Interviewer: What surface does this nanobody cover on its target, a DUF3717 domain-containing protein from Burkholderia?

The target sequence, possibly one domain of the protein, is MPAKVSTVTIEHVETTINSLKAKRRFVAVDIAIEMKLATLGELYGQMLCEHTTAVDLRDLTEEQRRLLTEAA

The starting nanobody is EVQLVESGGGLVQPGGSLRLSCAASGFTSRILVMHWVRQAPGKGLEWVATIIIGINDIDYVDSVKGRFTISRDNAKKSLYLQMNSLRAEDTAVYYCAAVARSPDPSGRPFYYRGQGTLVTVSS

Structure prediction before any mutation:
Amino acid sequence: MPAKVSTVTIEHVETTINSLKAKRRFVAVDIAIEMKLATLGELYGQMLCEHTTAVDLRDLTEEQRRLLTEAA
Amino acid sequence: EVQLVESGGGLVQPGGSLRLSCAASGFTSRILVMHWVRQAPGKGLEWVATIIIGINDIDYVDSVKGRFTISRDNAKKSLYLQMNSLRAEDTAVYYCAAVARSPDPSGRPFYYRGQGTLVTVSS
């Protein structure tokens, strides 16, 4: 959805997690990547546990929104 | 606050095995991710293995895949690294690390690292 995105799907969260994991191939530890993965992993785990397939952007934390709208 | 204490390091011959342990204490109910990282003499930190706790997702740096296994005991809040087929290039100080949410009202994630345990792989 190019203009306005009101929800984030579980597939989008999964894709974002996989993209960040791919960046771990660097030699040096990137604490920022690990903190982003921790935040998204928590969200993804909650969605799996509650059988949620999409979440409203308004229900996300600001950090979650930034990671999911800026990492695409 | 989270405290991490590593153990299990030592001297081992190439091809040998070691099992590293990491005991977590403090506000361990807020741990989101746990890692093993290592620092070889005179080099920077290298990511080795990670587990994303909420989804039990495990990943490894390519150089250790098939040789190292990360695992966790939820009840004891312990993290382990089983290292098999050790090579000289695995010589390093191994650190347990975690991302955990602060107990204060912000709940922001912070990165914690232990003091390390030395693994020396030499004949």

Designer: It covers a mostly helical surface between target Ile17 and Leu48, including a short loop around Val29. Small Ala38 and Gly41 lie among hydrophobic side chains and the charged Lys21, Arg24, Glu34 and Glu42. All structures and effects here are computed predictions, and real binding may differ. Numbering is sequential along each chain, with no antibody scheme.

Interviewer: Each mutant is compared with the baseline, the best design so far. What does Leu32Asn in the binder's CDR1 do?

Designer: Leu32 rests against target Ala38 and Glu42. The mutation is predicted to be deleterious. No reliable pose emerges, but a polar amide may be a poor partner for alanine's methyl group.

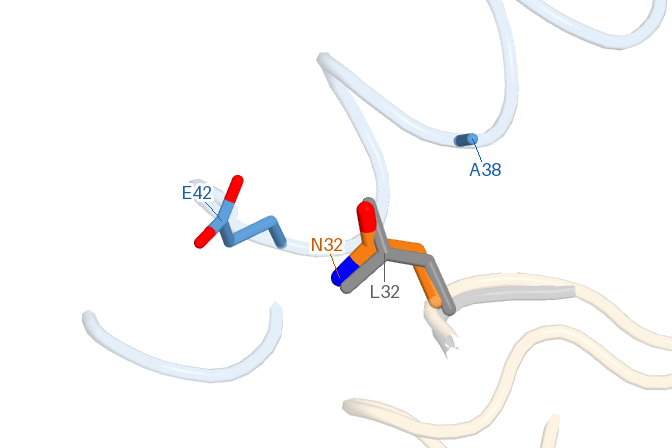
Leu32Asn is shown near target Ala38 and Glu42, with the old side chain gray, the new one orange and target residues blue. In every panel, a dashed line is a polar contact in that particular model; a bond that most other predictions lack is treated as absent in the text.

Interviewer: What about Ile52Tyr with Val99Met?

Designer: Ile52 in CDR2 grazes target Leu37 and Gly41, while Val99 in CDR3 sits against target Glu34, Met35 and Ala38. The pair is predicted to be strongly deleterious. The new contacts are uncertain, though either larger side chain could crowd the helix.

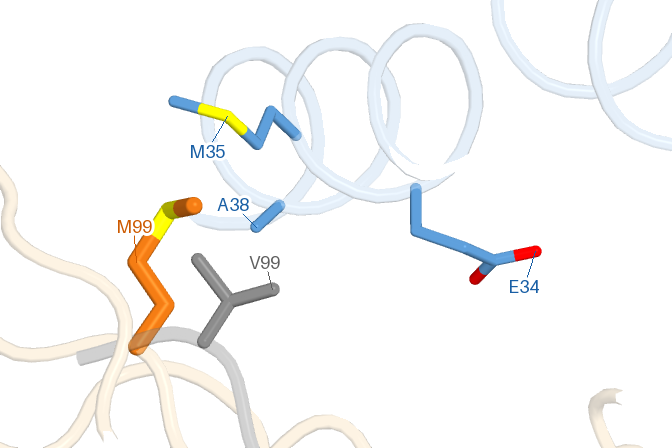
Val99Met is shown with target Glu34, Met35 and Ala38.

Interviewer: And Ile52Leu with Val99Pro, at the same positions?

Designer: These replace the same lightly touching isoleucine and closely packed valine. The prediction is deleterious, with no dependable pose. Proline might distort CDR3, but its effect cannot be separated from leucine's.

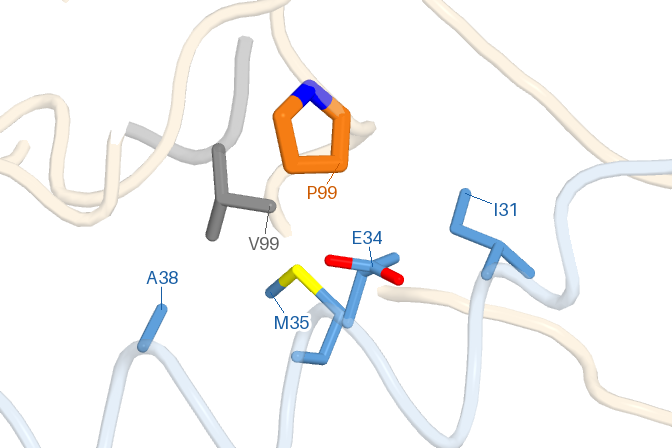
Val99Pro appears beside target Ile31, Glu34, Met35 and Ala38.

Interviewer: How does Val33Phe fare?

Designer: Val33 in CDR1 contacts target Ala38. Phenylalanine there is predicted to be deleterious. Its placement is unresolved, but a rigid ring may be hard to fit so close to the helix.

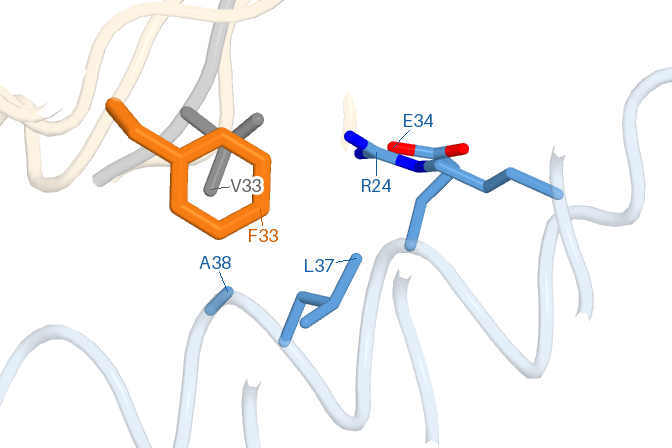
Val33Phe is drawn with target Arg24, Glu34, Leu37 and Ala38.

Interviewer: Suppose Leu32Ile is combined with Ile55Lys?

Designer: Leu32 meets target Ala38 and Glu42, and Ile55 in CDR2 leans on target Tyr44. A strongly deleterious effect is predicted, without a trustworthy pose. Isoleucine branches nearer the backbone than leucine, and lysine puts a charge at a hydrophobic contact, so either could be responsible.

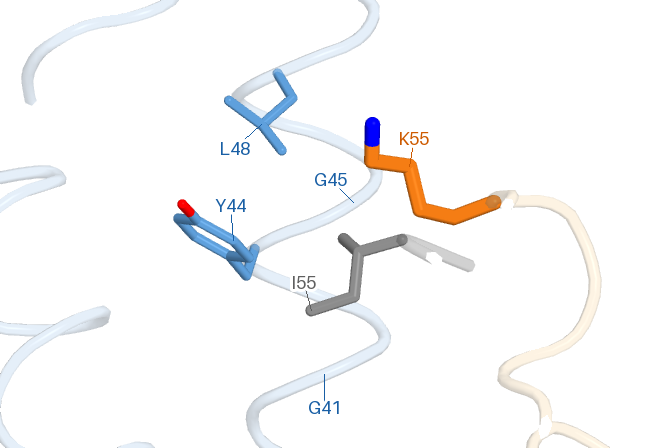
Ile55Lys is shown with target Gly41, Tyr44, Gly45 and Leu48.

Interviewer: What happens with Gly54Pro?

Designer: Gly54 in CDR2 only brushes target Gly45. The mutation is predicted to be beneficial and joins the baseline. Proline packs against target Gly41 and Glu42. Glycine leaves the target helix's backbone exposed, and the ring probably covers that shallow spot while also stiffening CDR2.

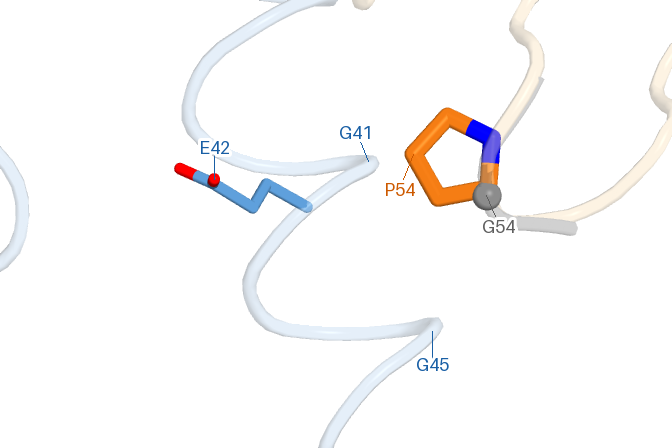
Gly54Pro appears with target Gly41, Glu42 and Gly45.

Interviewer: With Pro54 in place, what do Val99Leu and Tyr111Thr do?

Designer: Val99 touches target Glu34, Met35 and Ala38, and Tyr111, also in CDR3, lies against target Ile31. This mutant is predicted to be strongly deleterious. Its pose is uncertain, but leucine may overfill valine's space, or threonine may fall short of Ile31.

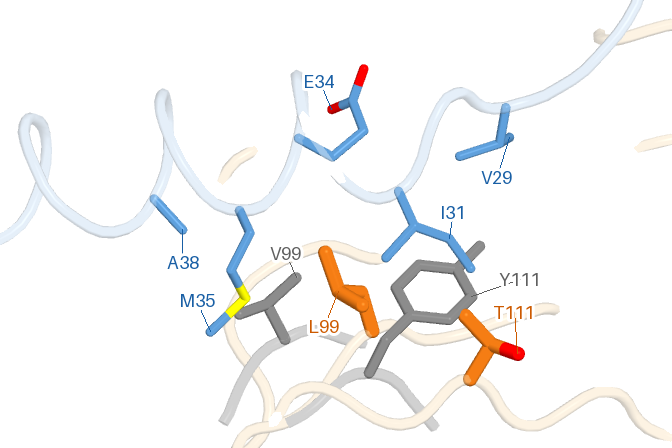
Val99Leu and Tyr111Thr are shown with target Val29, Ile31, Glu34, Met35 and Ala38.

Interviewer: How about Val33Trp with Pro109Gly?

Designer: Val33 contacts target Ala38, and in this baseline Pro109 of CDR3 touches target Met35 and Glu63. Together the mutations are predicted to be strongly deleterious. With no reliable structure, I can only suggest that tryptophan is too bulky or that glycine loosens the loop.

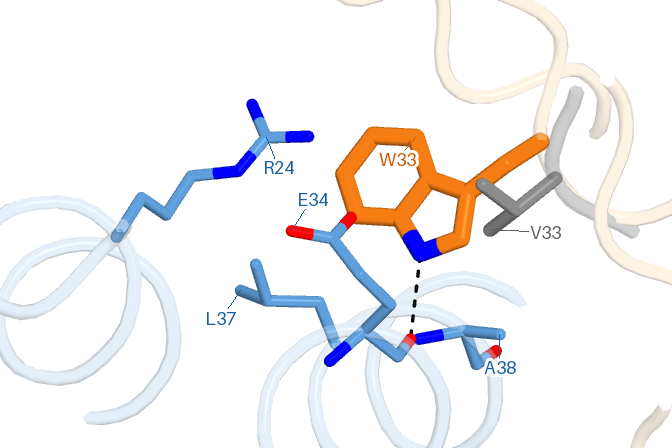
Val33Trp is drawn beside target Arg24, Glu34, Leu37 and Ala38.

Interviewer: And Val33Phe alone, now on the Pro54 baseline?

Designer: Valine still rests on target Ala38. Here its replacement is predicted to be strongly deleterious, again with no settled pose. Losing in both backgrounds suggests that an aromatic ring suits this position poorly.

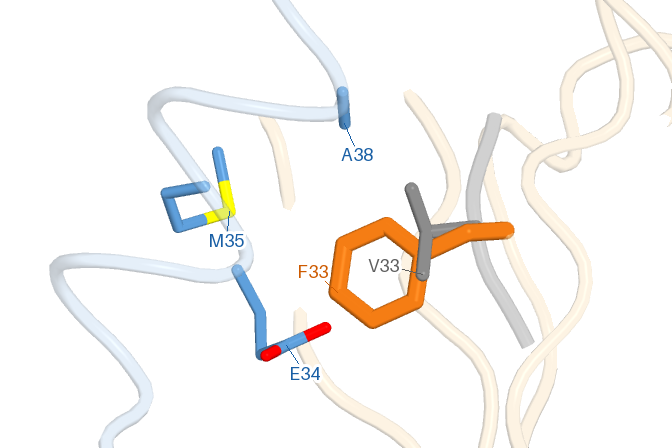
Val33Phe is shown with target Glu34, Met35 and Ala38.

Interviewer: What comes of Leu32Asp with Ile52Phe?

Designer: Leu32 covers target Ala38 and Glu42, while Ile52 now sits against target Leu37. The prediction is strongly deleterious, and the new contacts are unclear. Aspartate could repel Glu42, and phenylalanine could be too large for isoleucine's place.

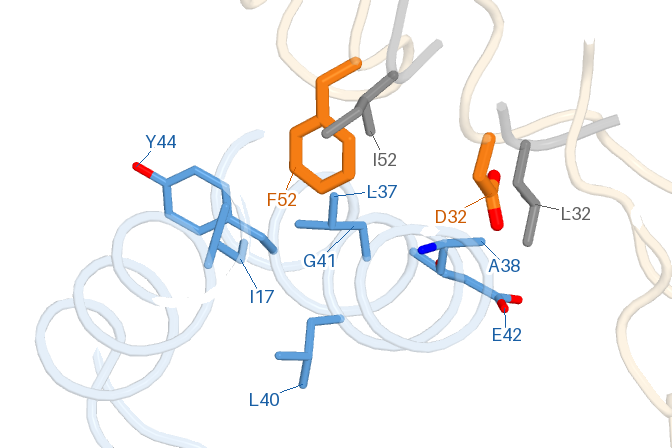
Ile52Phe and Leu32Asp appear with target residues including Leu37, Ala38, Gly41 and Glu42.

Interviewer: And Val99Met with Tyr111Pro?

Designer: Valine lies against target Glu34, Met35 and Ala38, and tyrosine against target Ile31. Replacing both is predicted to be strongly deleterious, leaving no credible pose. Methionine may be too long, while proline removes the aromatic ring and constrains the backbone.

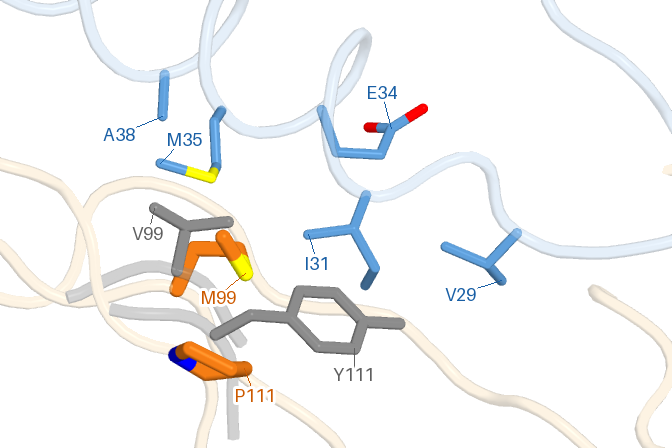
Val99Met and Tyr111Pro are drawn with target Val29, Ile31, Glu34, Met35 and Ala38.

Interviewer: What does Asp57Ala do?

Designer: Asp57 in CDR2 forms a salt bridge with target Lys21. Alanine is predicted to be strongly deleterious. It hardly reaches the lysine, and binder Ile52 loses its packing against target Leu37. Binder Asp59 picks up a salt bridge to Lys21, but that apparently does not compensate, suggesting that the position of the charge matters.

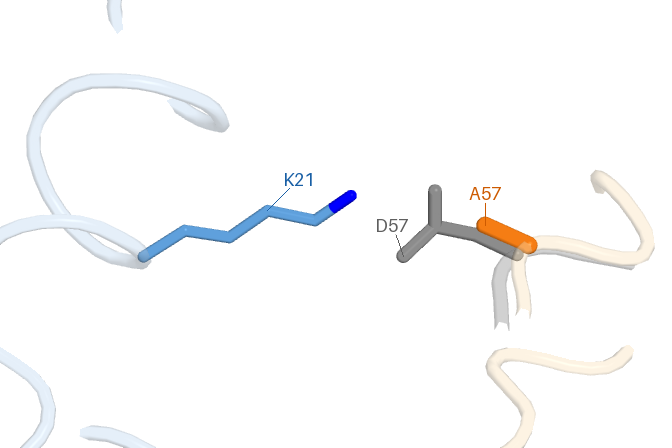
Asp57Ala is shown beside target Lys21.

Interviewer: How do Leu32Phe and Thr50Ser fare together?

Designer: Leu32 contacts target Ala38 and Glu42, and Thr50 in CDR2 rests on target Arg24. They are predicted to be strongly deleterious. Serine hydrogen-bonds to Arg24, but phenylalanine only skims Ala38. In the binder's framework, Val37 loses its packing with target Val29, as does Trp47 with Arg24. The nanobody may shift, though either mutation could cause that.

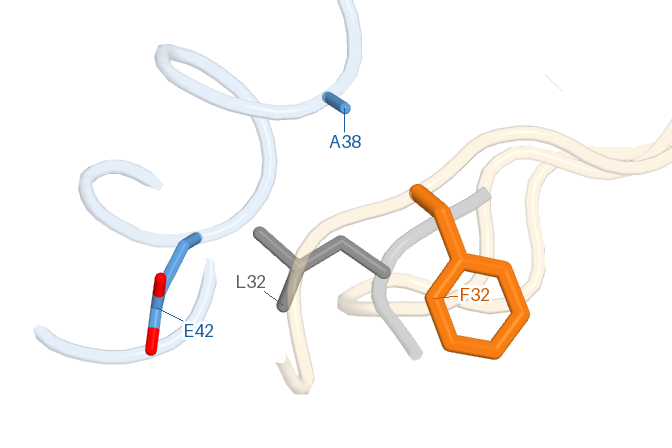
Leu32Phe appears with target Ala38 and Glu42.

Interviewer: What about Thr50Ala with Ile55Thr?

Designer: Thr50 touches target Arg24, and Ile55 touches target Tyr44. The predicted effect is strongly deleterious. No dependable pose explains it, but both side chains shrink, which plausibly costs packing.

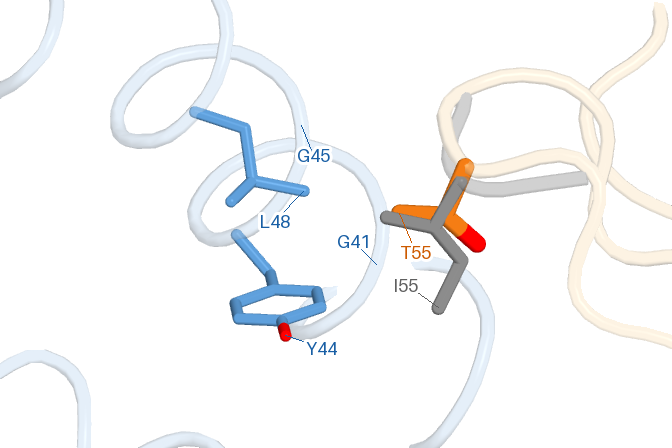
Ile55Thr is drawn with target Gly41, Tyr44, Gly45 and Leu48.

Interviewer: And Arg101Lys with Pro109Asn?

Designer: Arg101 in CDR3 lies against target Glu42 and forms salt bridges with it and target Glu63. Pro109 contacts target Met35 and Glu63. The pair is predicted to be beneficial, so both enter the baseline. Lys101 keeps the bridge to Glu42, while Asn109 keeps the Met35 contact and adds a hydrogen bond to target Thr39. That bond may outweigh losing the Glu63 contacts, but neither mutation is seen alone.

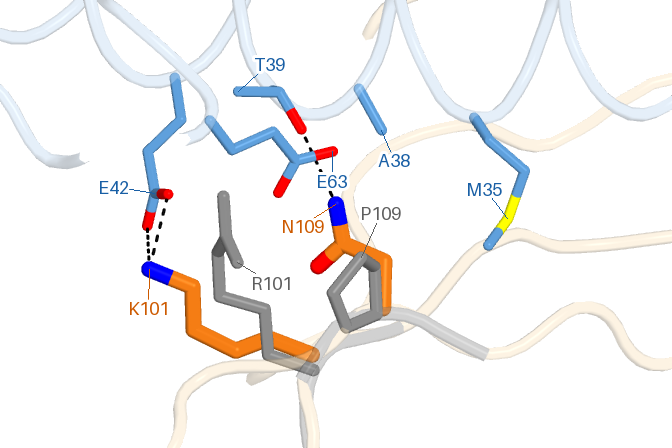
Pro109Asn and Arg101Lys are shown with target Met35, Ala38, Thr39, Glu42 and Glu63.

Interviewer: What happens with Tyr111His?

Designer: Tyr111 leans on target Ile31. The change is predicted to be neutral, and the baseline keeps tyrosine. Histidine holds the same contact, although binder Asp59 no longer packs against target Lys21. A smaller aromatic ring seems sufficient here.

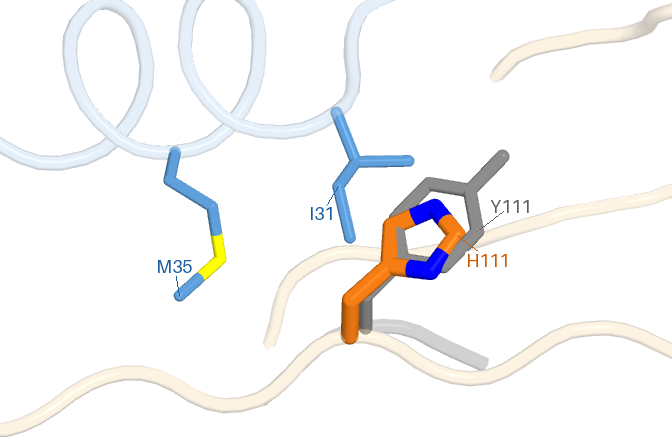
Tyr111His appears beside target Ile31 and Met35.

Interviewer: How about Val33Leu with Ile55Phe?

Designer: Val33 contacts target Ala38, and Ile55 contacts target Tyr44. This mutant is predicted to be beneficial and becomes the baseline. Leu33 reaches target Glu34 and Leu37 as well as Ala38, while Phe55 spans target Ile17, Gly41 and Tyr44. Binder Thr50 gains hydrogen bonds to target Arg24 and Glu34, and Lys101 settles against target Glu42. In exchange, binder Val99 and Asn109 lose their packing with target Glu34 and Met35, respectively.

Leucine probably adds reach without an aromatic ring's rigid bulk, whereas position 55 seems to have room for a ring. Their separate contributions are unknown.

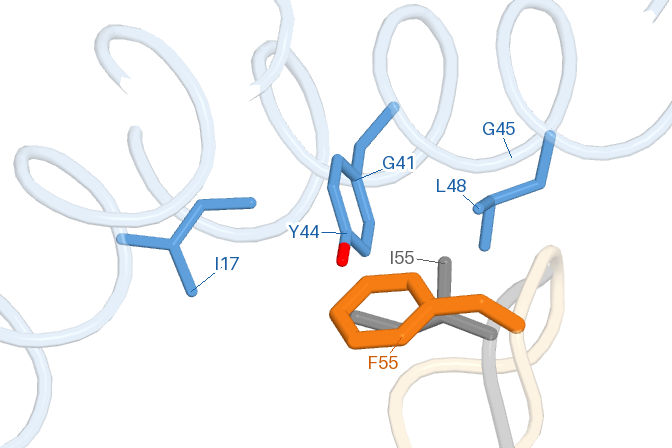
Ile55Phe is drawn with target Ile17, Gly41, Tyr44, Gly45 and Leu48.

Interviewer: What does Asp57Phe do?

Designer: Asp57 still pairs with target Lys21. Phenylalanine is predicted to be strongly deleterious. It lies against the lysine but cannot form a salt bridge, and binder Thr50 loses its hydrogen bond to target Glu34. Since both a small and a large uncharged residue fare badly, the missing charge is the likely cause.

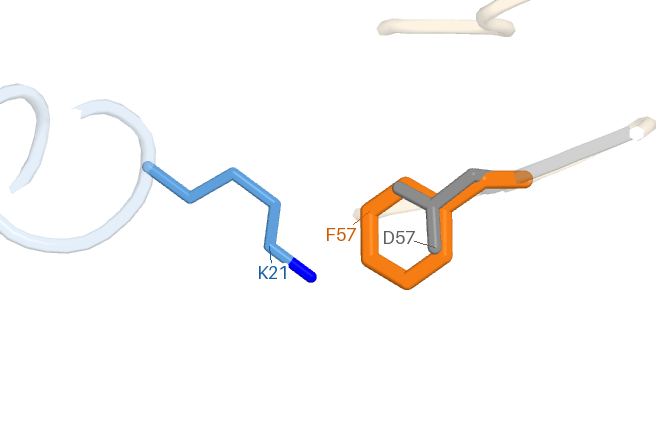
Asp57Phe is shown beside target Lys21.

Interviewer: Which design ranks best overall?

Designer: The one carrying Val33Leu, Gly54Pro, Ile55Phe, Arg101Lys and Pro109Asn. It is predicted to be far better than the start, and its interface is modelled with confidence.

Its sequence is EVQLVESGGGLVQPGGSLRLSCAASGFTSRILLMHWVRQAPGKGLEWVATIIIPFNDIDYVDSVKGRFTISRDNAKKSLYLQMNSLRAEDTAVYYCAAVAKSPDPSGRNFYYRGQGTLVTVSS

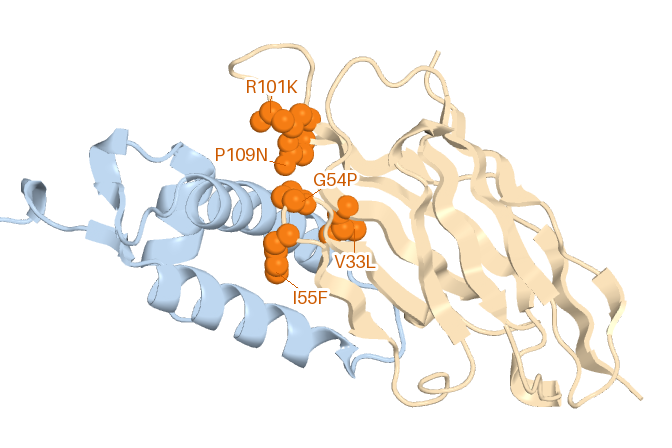
The whole final complex shows the target in pale blue and the binder in pale orange, with side chains that differ from the start as orange spheres.

Interviewer: So what does this target want from a binder?

Designer: The predictions favor closely fitted aliphatic side chains around target Leu37 and Ala38, supplied by binder Leu32, Leu33, Ile52 and Val99. Further along, they favor Pro54 over target Gly41 and a large hydrophobic residue at binder position 55 against target Tyr44. At the other end, tyrosine or histidine at 111 covers target Ile31, while framework Val37 and Leu45 meet target Val29.

Around that core they favor matched polar groups, most clearly binder Asp57 opposite target Lys21. In the best model, binder Trp47, Thr50 and Asp59 engage target Arg24, binder Arg30 and Lys101 pair with target Glu42, and Asn109 hydrogen-bonds to target Thr39.

On the binder, they argue against phenylalanine at 33, asparagine at 32 and removing the charge at 57. Less certainly, because these come only in pairs, they also disfavor replacing Val99, aromatic rings at 32 or 52, tryptophan at 33, polar residues at 55, shrinking Thr50 and losing the aromatic ring at 111.